A tryptophan on a short helix marks one end of the binding site on this target, a bacterial DUF2442 domain-containing protein. The rest of the site is largely loops, where hydrophobic side chains alternate with acidic ones. All structures and outcomes here come from computation, not from measurement.

Target sequence: MFLHITAARYIDNYKVEVQFNNGRKGIADLAEVIKGPIFETLTDKNYFLLLKIDPDLETITWPNGIDIAPEYVYFQAFKNDPQLQDQFKTWGYVF

Starting minibinder, 69 residues: MEEFLQRAHKLKRAYAKNESEENEQALRDLFREMIEKTGKSAEEILSILKKQPFFDLRYVFIFEPIIEQ

The predicted pose of the binder on its target:
Amino acid sequence: MFLHITAARYIDNYKVEVQFNNGRKGIADLAEVIKGPIFETLTDKNYFLLLKIDPDLETITWPNGIDIAPEYVYFQAFKNDPQLQDQFKTWGYVF
Amino acid sequence: MEEFLQRAHKLKRAYAKNESEENEQALRDLFREMIEKTGKSAEEILSILKKQPFFDLRYVFIFEPIIEQ
């Protein structure tokens, strides 16, 4: 099933509460995402909080065009859920 | 590698907005260039891309013809 993010709300720091098209809701900590050079502008929390759902991409985006894959956000939100570890291995996020 | 990943992000965004054959081919062309310039296998380049936060896993099919070569 292809995931879509249907809603997102800024919490604090680099955390976002997200809802997915599969009905799950969780908090994704995106602090590790922003360490790469593509995401450097997001380290400014005043810019990070400008996140929105792009209706075409159906995921979190920022005004400068940065976006994050729905599967990656799902992984960050639920990475400790023992029921999802096989899925994360299939996606290549865990070994 | 950083410059390749920035280009991959831009091309993925373009494909996500307009799923044309031209935009699909641009992604495949970049993938081939990454293999050539880095000396890494197609499987290694795919693994690098799949780990990027910007790269939707549903687009992996674009590179399957290259992996089979």
């Amino acid at each position: 099933m292809f995931l879509h993010i249907t809603a997102a709300r800024y919490i604090d720091n680099y955390k976002v509460e997200v809802q997915f098209n599969n009905g799950r809701k969780g908090i994704a900590d995106l602090a590790e995402v922003i360490k790469g050079p593509i995401f450097e502008t997001l380290t400014d929390k005043n810019y990070f909080l400008l996140l929105k759902i792009d209706p075409d991409l159906e995921t979190i985006t920022w005004p400068n065009g940065i976006d994050i894959a729905p599967e990656y956000v799902y992984f960050q939100a639920f990475k400790n859920d023992p029921q999802l570890q096989d899925q994360f291995k299939t996606w290549g996020y865990v070994f | 590698m950083e410059e390749f990943l920035q280009r991959a992000h831009k091309l993925k965004r373009a494909y996500a907005k307009n799923e044309s054959e031209e935009n699909e081919q641009a992604l495949r062309d970049l993938f081939r260039e990454m293999i050539e310039k880095t000396g890494k296998s197609a499987e290694e380049i795919l693994s690098i891309l799949k780990k990027q936060p910007f790269f939707d896993l549903r687009y992996v099919f674009i590179f399957e013809p290259i992996i089979e070569q």

Helix 1 of the binder runs from the target's P37 and I38 toward its acidic D67, D54 and D56. A binder loop sets P53 and F54 against a hydrophobic patch around target F39, and the start of helix 4 reaches the tryptophan, W91, along with target E71 and F2. Each step modifies the running best, initially the starting design, and only predicted improvements are carried forward.

In step 1, H9→A in the binder is expected to leave affinity for the target about intact. The histidine, on helix 1, lies against target I38 and I66 and hydrogen-bonds to D67. Alanine keeps none of this, and binder F54 also loses touch with target F39. The histidine's contacts apparently add little on balance, but H9 stays.

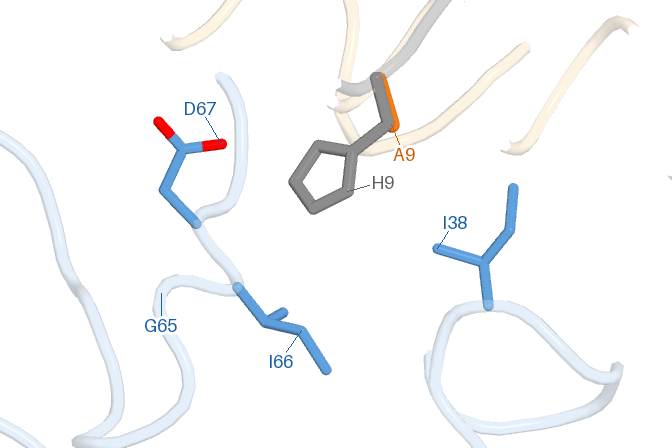
H9→A beside target I38, I66 and D67, with the old side chain in gray, the new one in orange and target residues in blue. Only one of the repeated predictions is pictured each time, with dashes for its possible hydrogen bonds; only those that persist from model to model count as bonds in the text.

Step 2, F54→H, produces looser predicted binding than the running best. Either ring at this loop position rests on target I38 and F39, but histidine is more polar and probably suits these greasy neighbors less well. Helix 1 also gives up packing at binder E2 and H9, although binder L57 gains a backbone hydrogen bond to target E71.

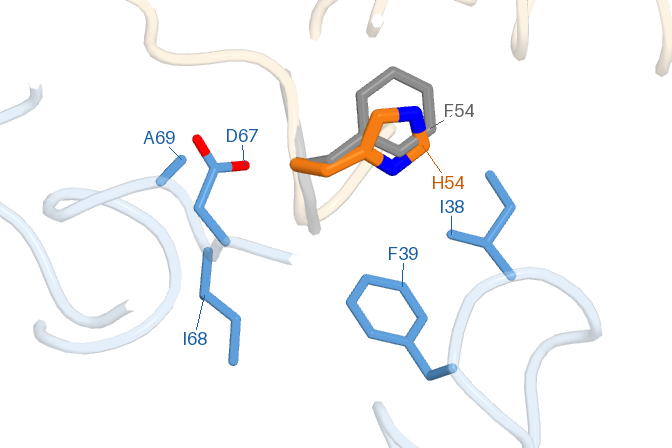
F54→H with target I38, F39 and A69.

For the A16→F variant of step 3, we'd expect binding to be weaker than the running best's. Alanine on helix 1 only grazes target L57, whereas phenylalanine presses against target D56 and L57. The bulk may displace the helix, since binder K17 loses its salt bridge to target D54 and binder H9 lets go of target I66 and D67.

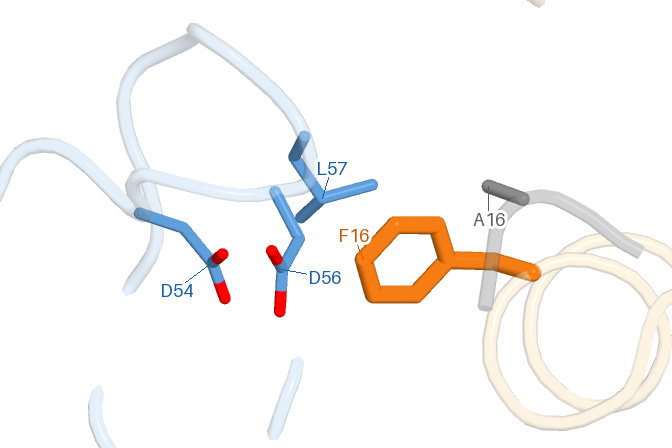
A16→F next to target D54, D56 and L57.

Adding K12→R in step 4 should make binding weaker. Both side chains form a salt bridge from helix 1 to target D67, and binder D56 is no longer close to that like charge. These contacts do not explain the decline.

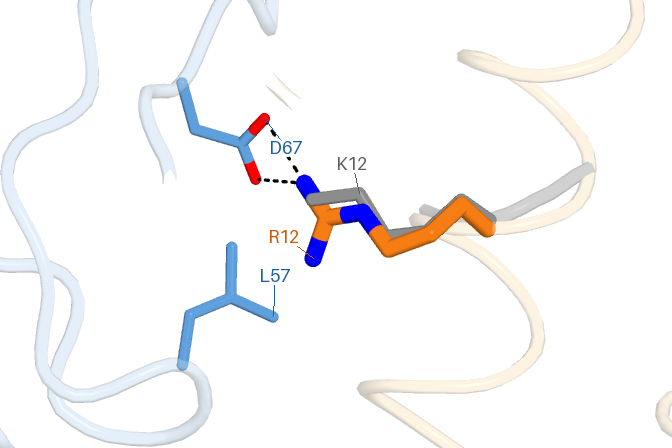
K12→R with target L57 and D67.

In step 5, K50→R is expected to leave affinity much as it is. The lysine on helix 3 only brushes target T90, W91 and Y93, while arginine donates a hydrogen bond to the W91 backbone. That bond may do little more than replace one to water, and the substitution is not kept.

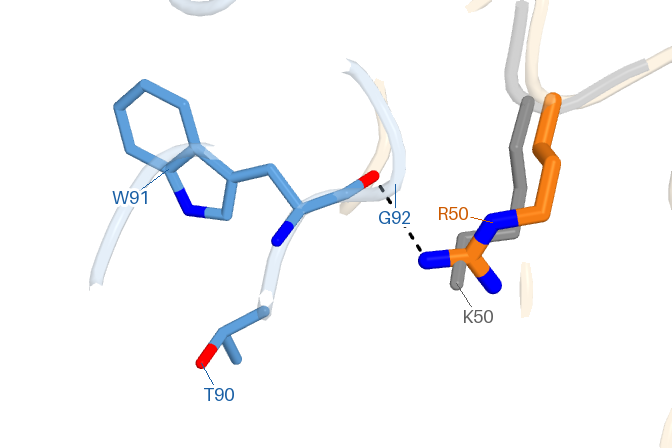
K50→R near target T90, W91 and G92.

Step 6, K51→G + F54→M, produces roughly equivalent binding in the model. Glycine removes helix 3's faint contact with target Y72 and F95, and methionine takes over the ring's hydrophobic packing against target I38 and F39. Binder R13 and R58 gain salt bridges to target D67 and E58, respectively. The substitutions could be neutral or offset each other, and neither is retained.

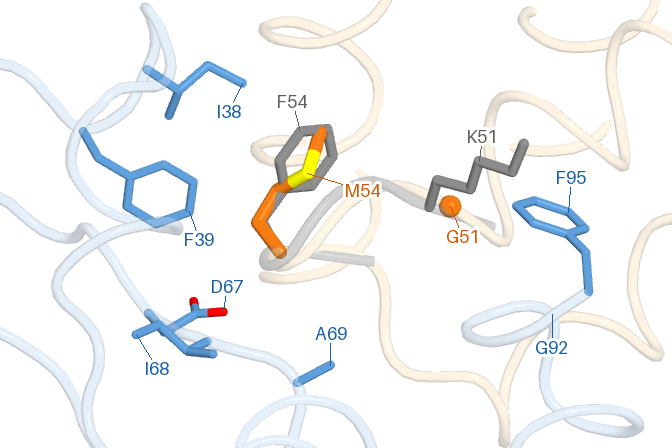
K51→G + F54→M with target I38, F39, G92 and F95.

For L57→Q, step 7, we'd expect stronger binding than the running best's. Leucine on helix 4 sits against target E71, W91 and Y93. Glutamine keeps the first two and adds a hydrogen bond to the W91 backbone, while binder K50 now bonds to the target's T90 backbone and leans on W91. A flexible side chain without leucine's bulky fork may settle more easily here. Q57 is carried forward.

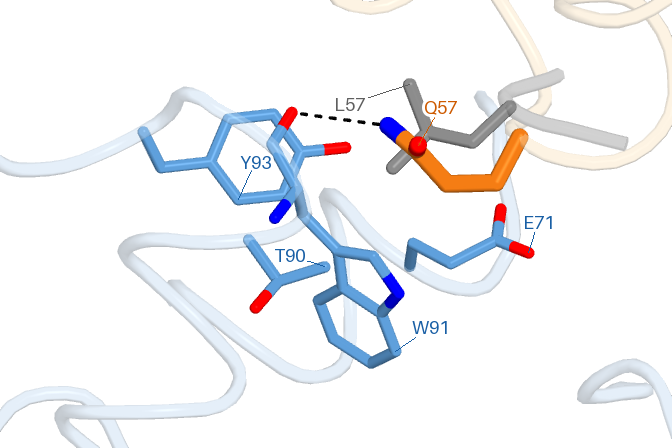
L57→Q among target E71, T90, W91 and Y93.

Introducing Q6→E in step 8 should make little difference to binding. Glutamine on helix 1 rests on target I38, whereas glutamate only skims P37 and I38. That packing seems to be of minor value, and the running best is unchanged.

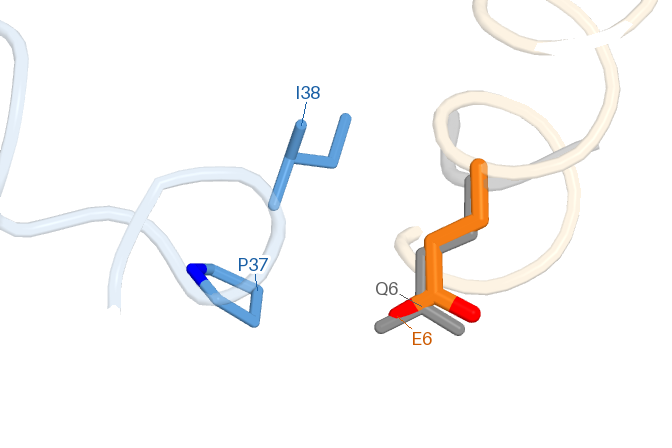
Q6→E beside target P37 and I38.

In step 9, K50→H is expected to lower affinity for the target. Histidine still lies against target W91, but its hydrogen bond goes to the backbone of W91 instead of T90. Binder Q57 loses its own bond to W91, which suggests competition for the same partner. A new salt bridge from binder R58 to target E58 does not make up the difference.

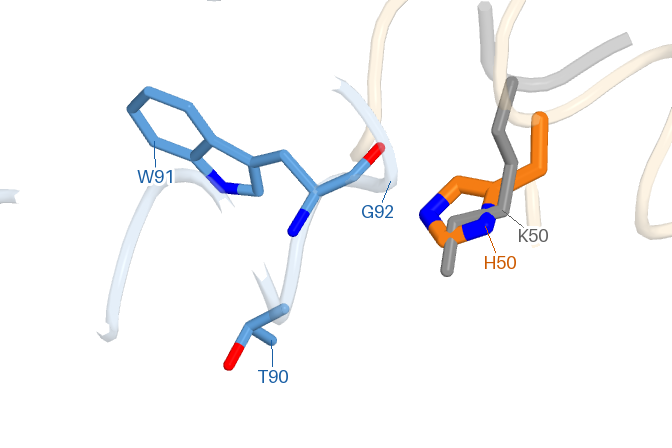
K50→H with target T90, W91 and G92.

Step 10, K17→I + F55→I, gives predicted binding about equal to the running best's. Isoleucine at 17 forfeits helix 1's salt bridge to target D54, and loop position 55 remains at the fringe of target A69 and Y93. Binder Q57 picks up contact with target F2. The bridge looks dispensable in this combination, but the pair is not adopted.

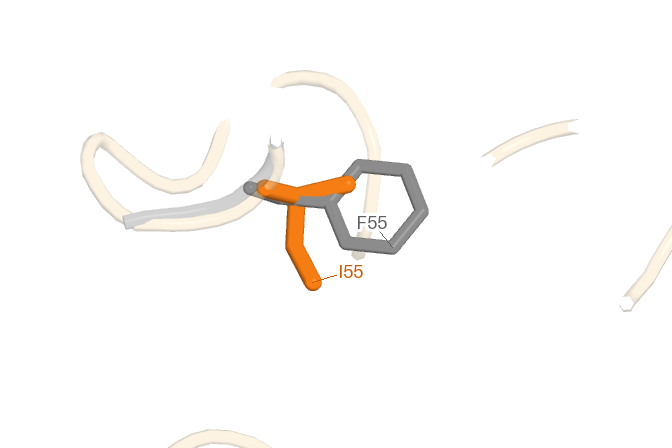
F55→I, with no target residue near enough to draw.

For the Q57→M + E68→N variant of step 11, we'd expect binding to be stronger. Methionine gives up the hydrogen bond to target W91 but fits against E71, W91 and Y93, and its backbone bonds to E71. Binder R58 gains a salt bridge to target E58. Position 68, farther along helix 4, has no lasting contact before or after, so methionine is the likelier cause, though it is not tested alone. Both substitutions join the running best.

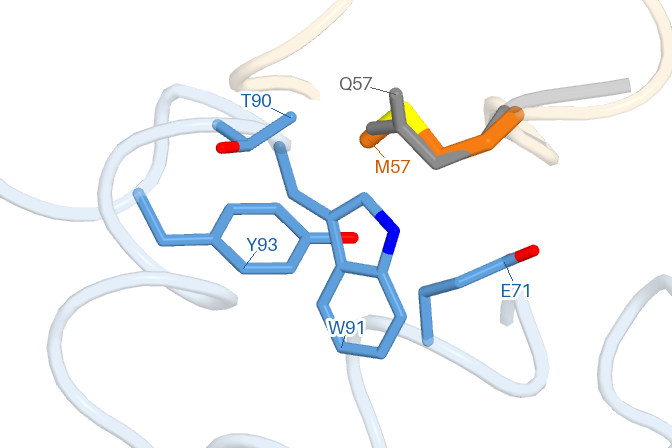
Q57→M among target E71, T90, W91 and Y93.

Adding R58→E in step 12 should make binding much weaker. Arginine on helix 4 lies against target F2, hydrogen-bonds to H4 and pairs with target E58. Glutamate keeps only the F2 contact, and binder M57 loses its backbone bond to target E71, although binder K51 gains a bond to the target's G92 backbone. Reversing the charge probably turns an attraction into a repulsion.

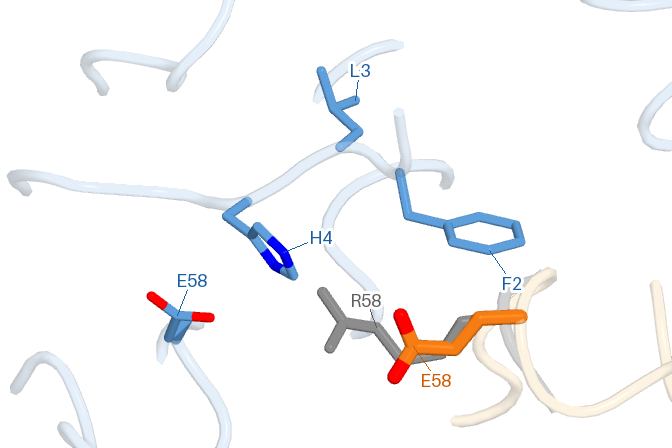
R58→E with target F2, L3, H4 and E58.

In step 13, F54→Y is expected to reduce affinity. Tyrosine holds on to target I38 but not F39, while binder D56 gains contact with target P70. As with histidine, the likely problem is a polar group on a hydrophobic patch, a reading that also fits the tolerance of methionine in step 6.

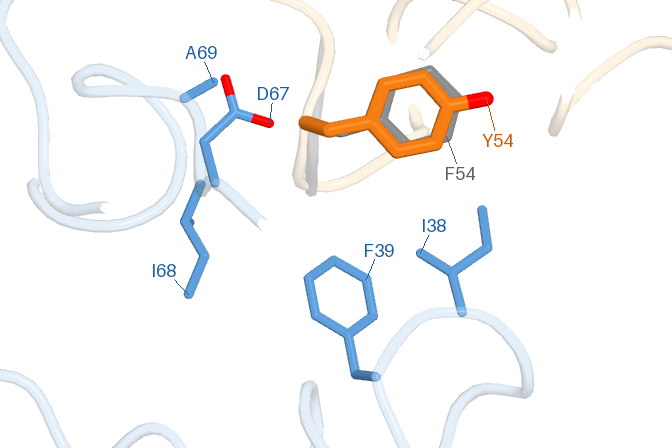
F54→Y beside target I38, F39 and A69.

Step 14, A16→G, produces tighter predicted binding than the running best. Both residues make only glancing contact with target D56 and L57, and the one addition is binder D56 meeting target P70. The contacts explain little, though removing the methyl group may let helix 1 seat more comfortably. G16 is carried forward.

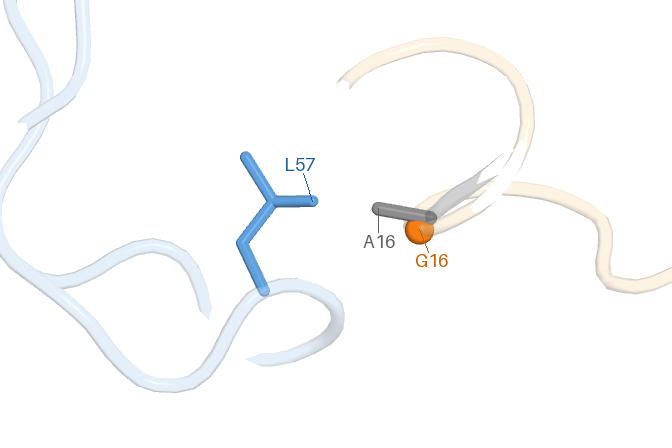
A16→G next to target L57.

For G16→A + P53→F, step 15, we'd expect far weaker binding. Phenylalanine retains proline's contacts with target V33, F39 and Y72 and the backbone-to-backbone bond with A69, but binder K50 comes off target W91. Alanine, still hardly touching the target, undoes the previous gain. Losing proline's rigidity may also unsettle the loop, though the two effects are not separated here.

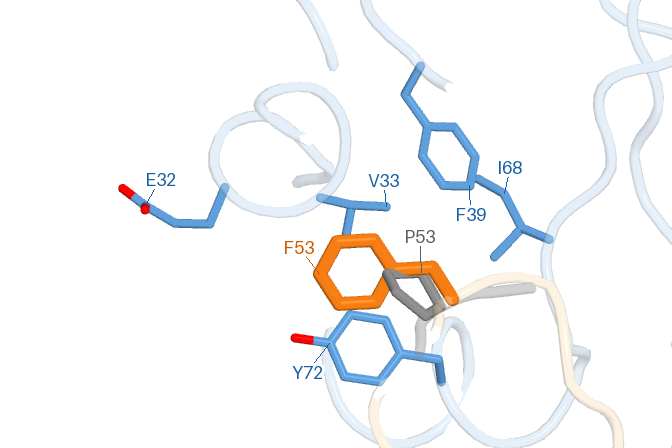
P53→F with target V33, F39 and Y72.

Adding D56→Y + R58→Y in step 16 should weaken binding greatly. In the loop, Y56 removes a negative charge near target E71, keeps A69 and P70, and reaches T59 and D67, hydrogen-bonding to the latter. Y58 stays on target F2, now joined by binder F61, but loses the bond to the target's L3 backbone and the bridge to E58. Binder K17 also leaves target D56 and L57. The lost charge pairs plausibly outweigh the added packing, but neither substitution can take the blame alone.

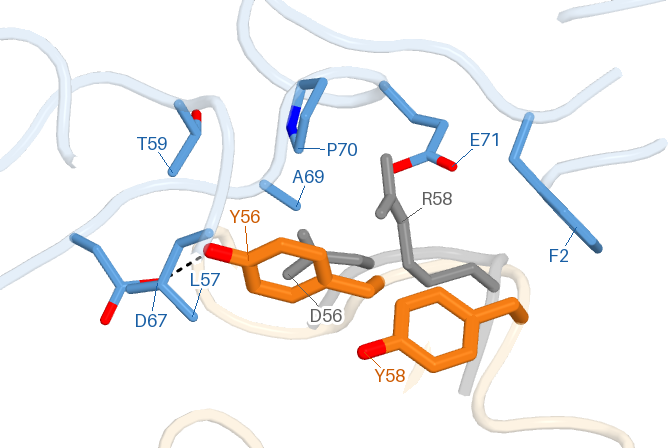
D56→Y + R58→Y with target F2, T59, D67, A69, P70 and E71.

In step 17, E2→L is expected to leave affinity essentially unchanged. Either residue at the start of helix 1 touches target P37, and binder H9 slips off target I38. Extra hydrophobicity at this edge seems to bring no net benefit, so E2 remains.

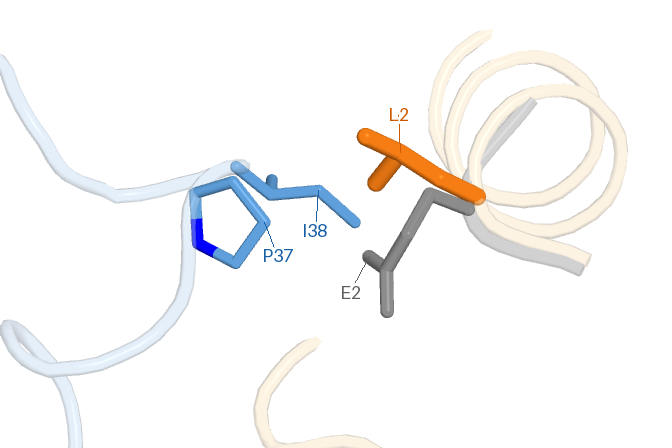
E2→L beside target P37 and I38.

Step 18, G16→Q, yields looser modelled binding. Unlike glycine, glutamine lies firmly against target L57 and hydrogen-bonds to D67, and binder R13 gains a bond to the target's N64 backbone. However, binder K17 loses its salt bridges to target D54 and D56. As with phenylalanine here, a larger side chain appears to make contacts at its neighbor's expense.

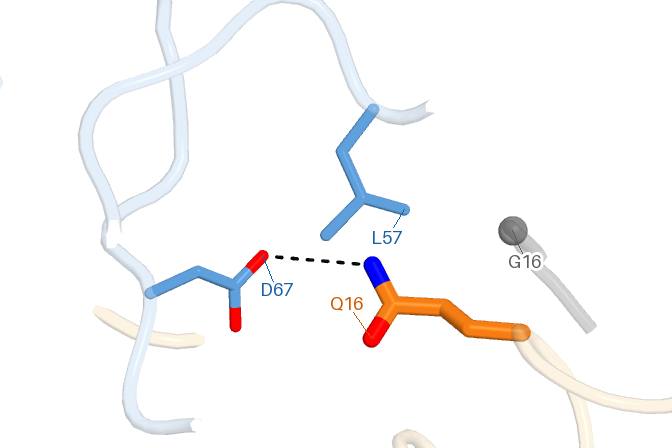
G16→Q with target L57 and D67.

For the G16→A + M57→Y variant of step 19, we'd expect binding to be weaker than the running best's. Tyrosine preserves the contacts with target E71 and W91 but trades Y93 for T90, and binder D56 parts from target P70. Alanine merely grazes target L57. Because restoring alanine reverses an earlier gain, tyrosine's own effect is uncertain.

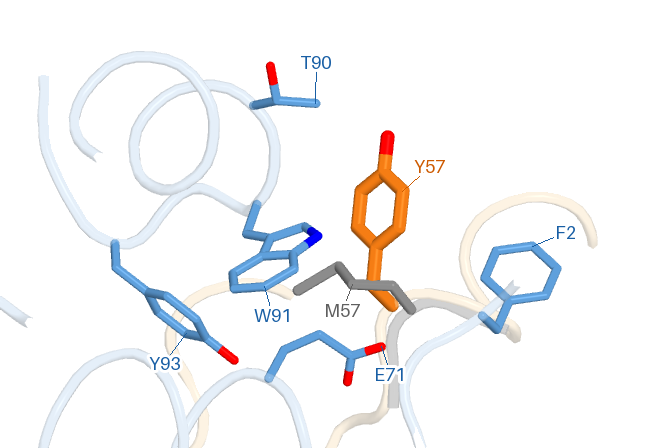
M57→Y among target E71, T90, W91 and Y93.

The best design overall is that of step 14, which carries A16→G + L57→M + E68→N relative to the start. It is predicted to bind far better than the starting design, and its interface is modelled with confidence.

Final sequence: MEEFLQRAHKLKRAYGKNESEENEQALRDLFREMIEKTGKSAEEILSILKKQPFFDMRYVFIFEPIINQ

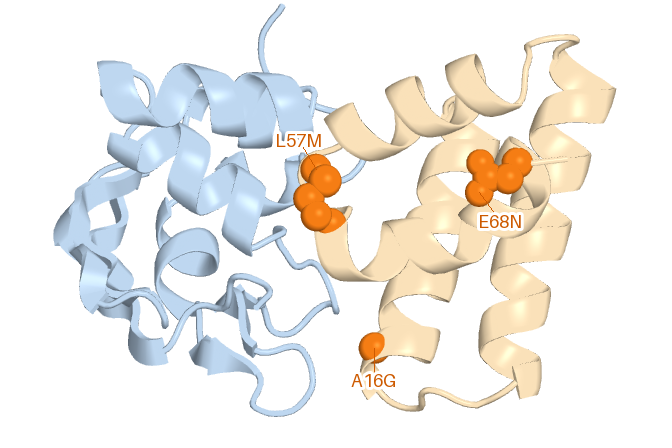
The final complex, with the target in pale blue, the binder in pale orange and side chains that differ from the start as orange spheres.

Against this target, the predictions favor a binder anchored by the loop around position 53 and the start of helix 4. Position 58 does best as arginine, lying on target F2 and pairing with target E58. Position 57 favors a flexible side chain against target E71 and W91: glutamine improves on leucine, and methionine, tested alongside E68→N, does better again. Lysine at 50 supports that corner. The hydrophobic patch around target F39 is well served by proline at 53 and a nonpolar residue such as phenylalanine at 54. On helix 1, the predictions prefer glycine at 16 and lysine over arginine at 12, opposite target D67, while positions 2, 6 and 9 tolerate the substitutions tried.

The changes to avoid, by these predictions, are a negative charge at 58, polar rings at 54, histidine at 50 and bulk at 16. Aromatic replacements at 53, or at 56 and 58 together, are also suspect, though both appear only in combinations. New contacts are a poor guide when they come at the cost of existing ones.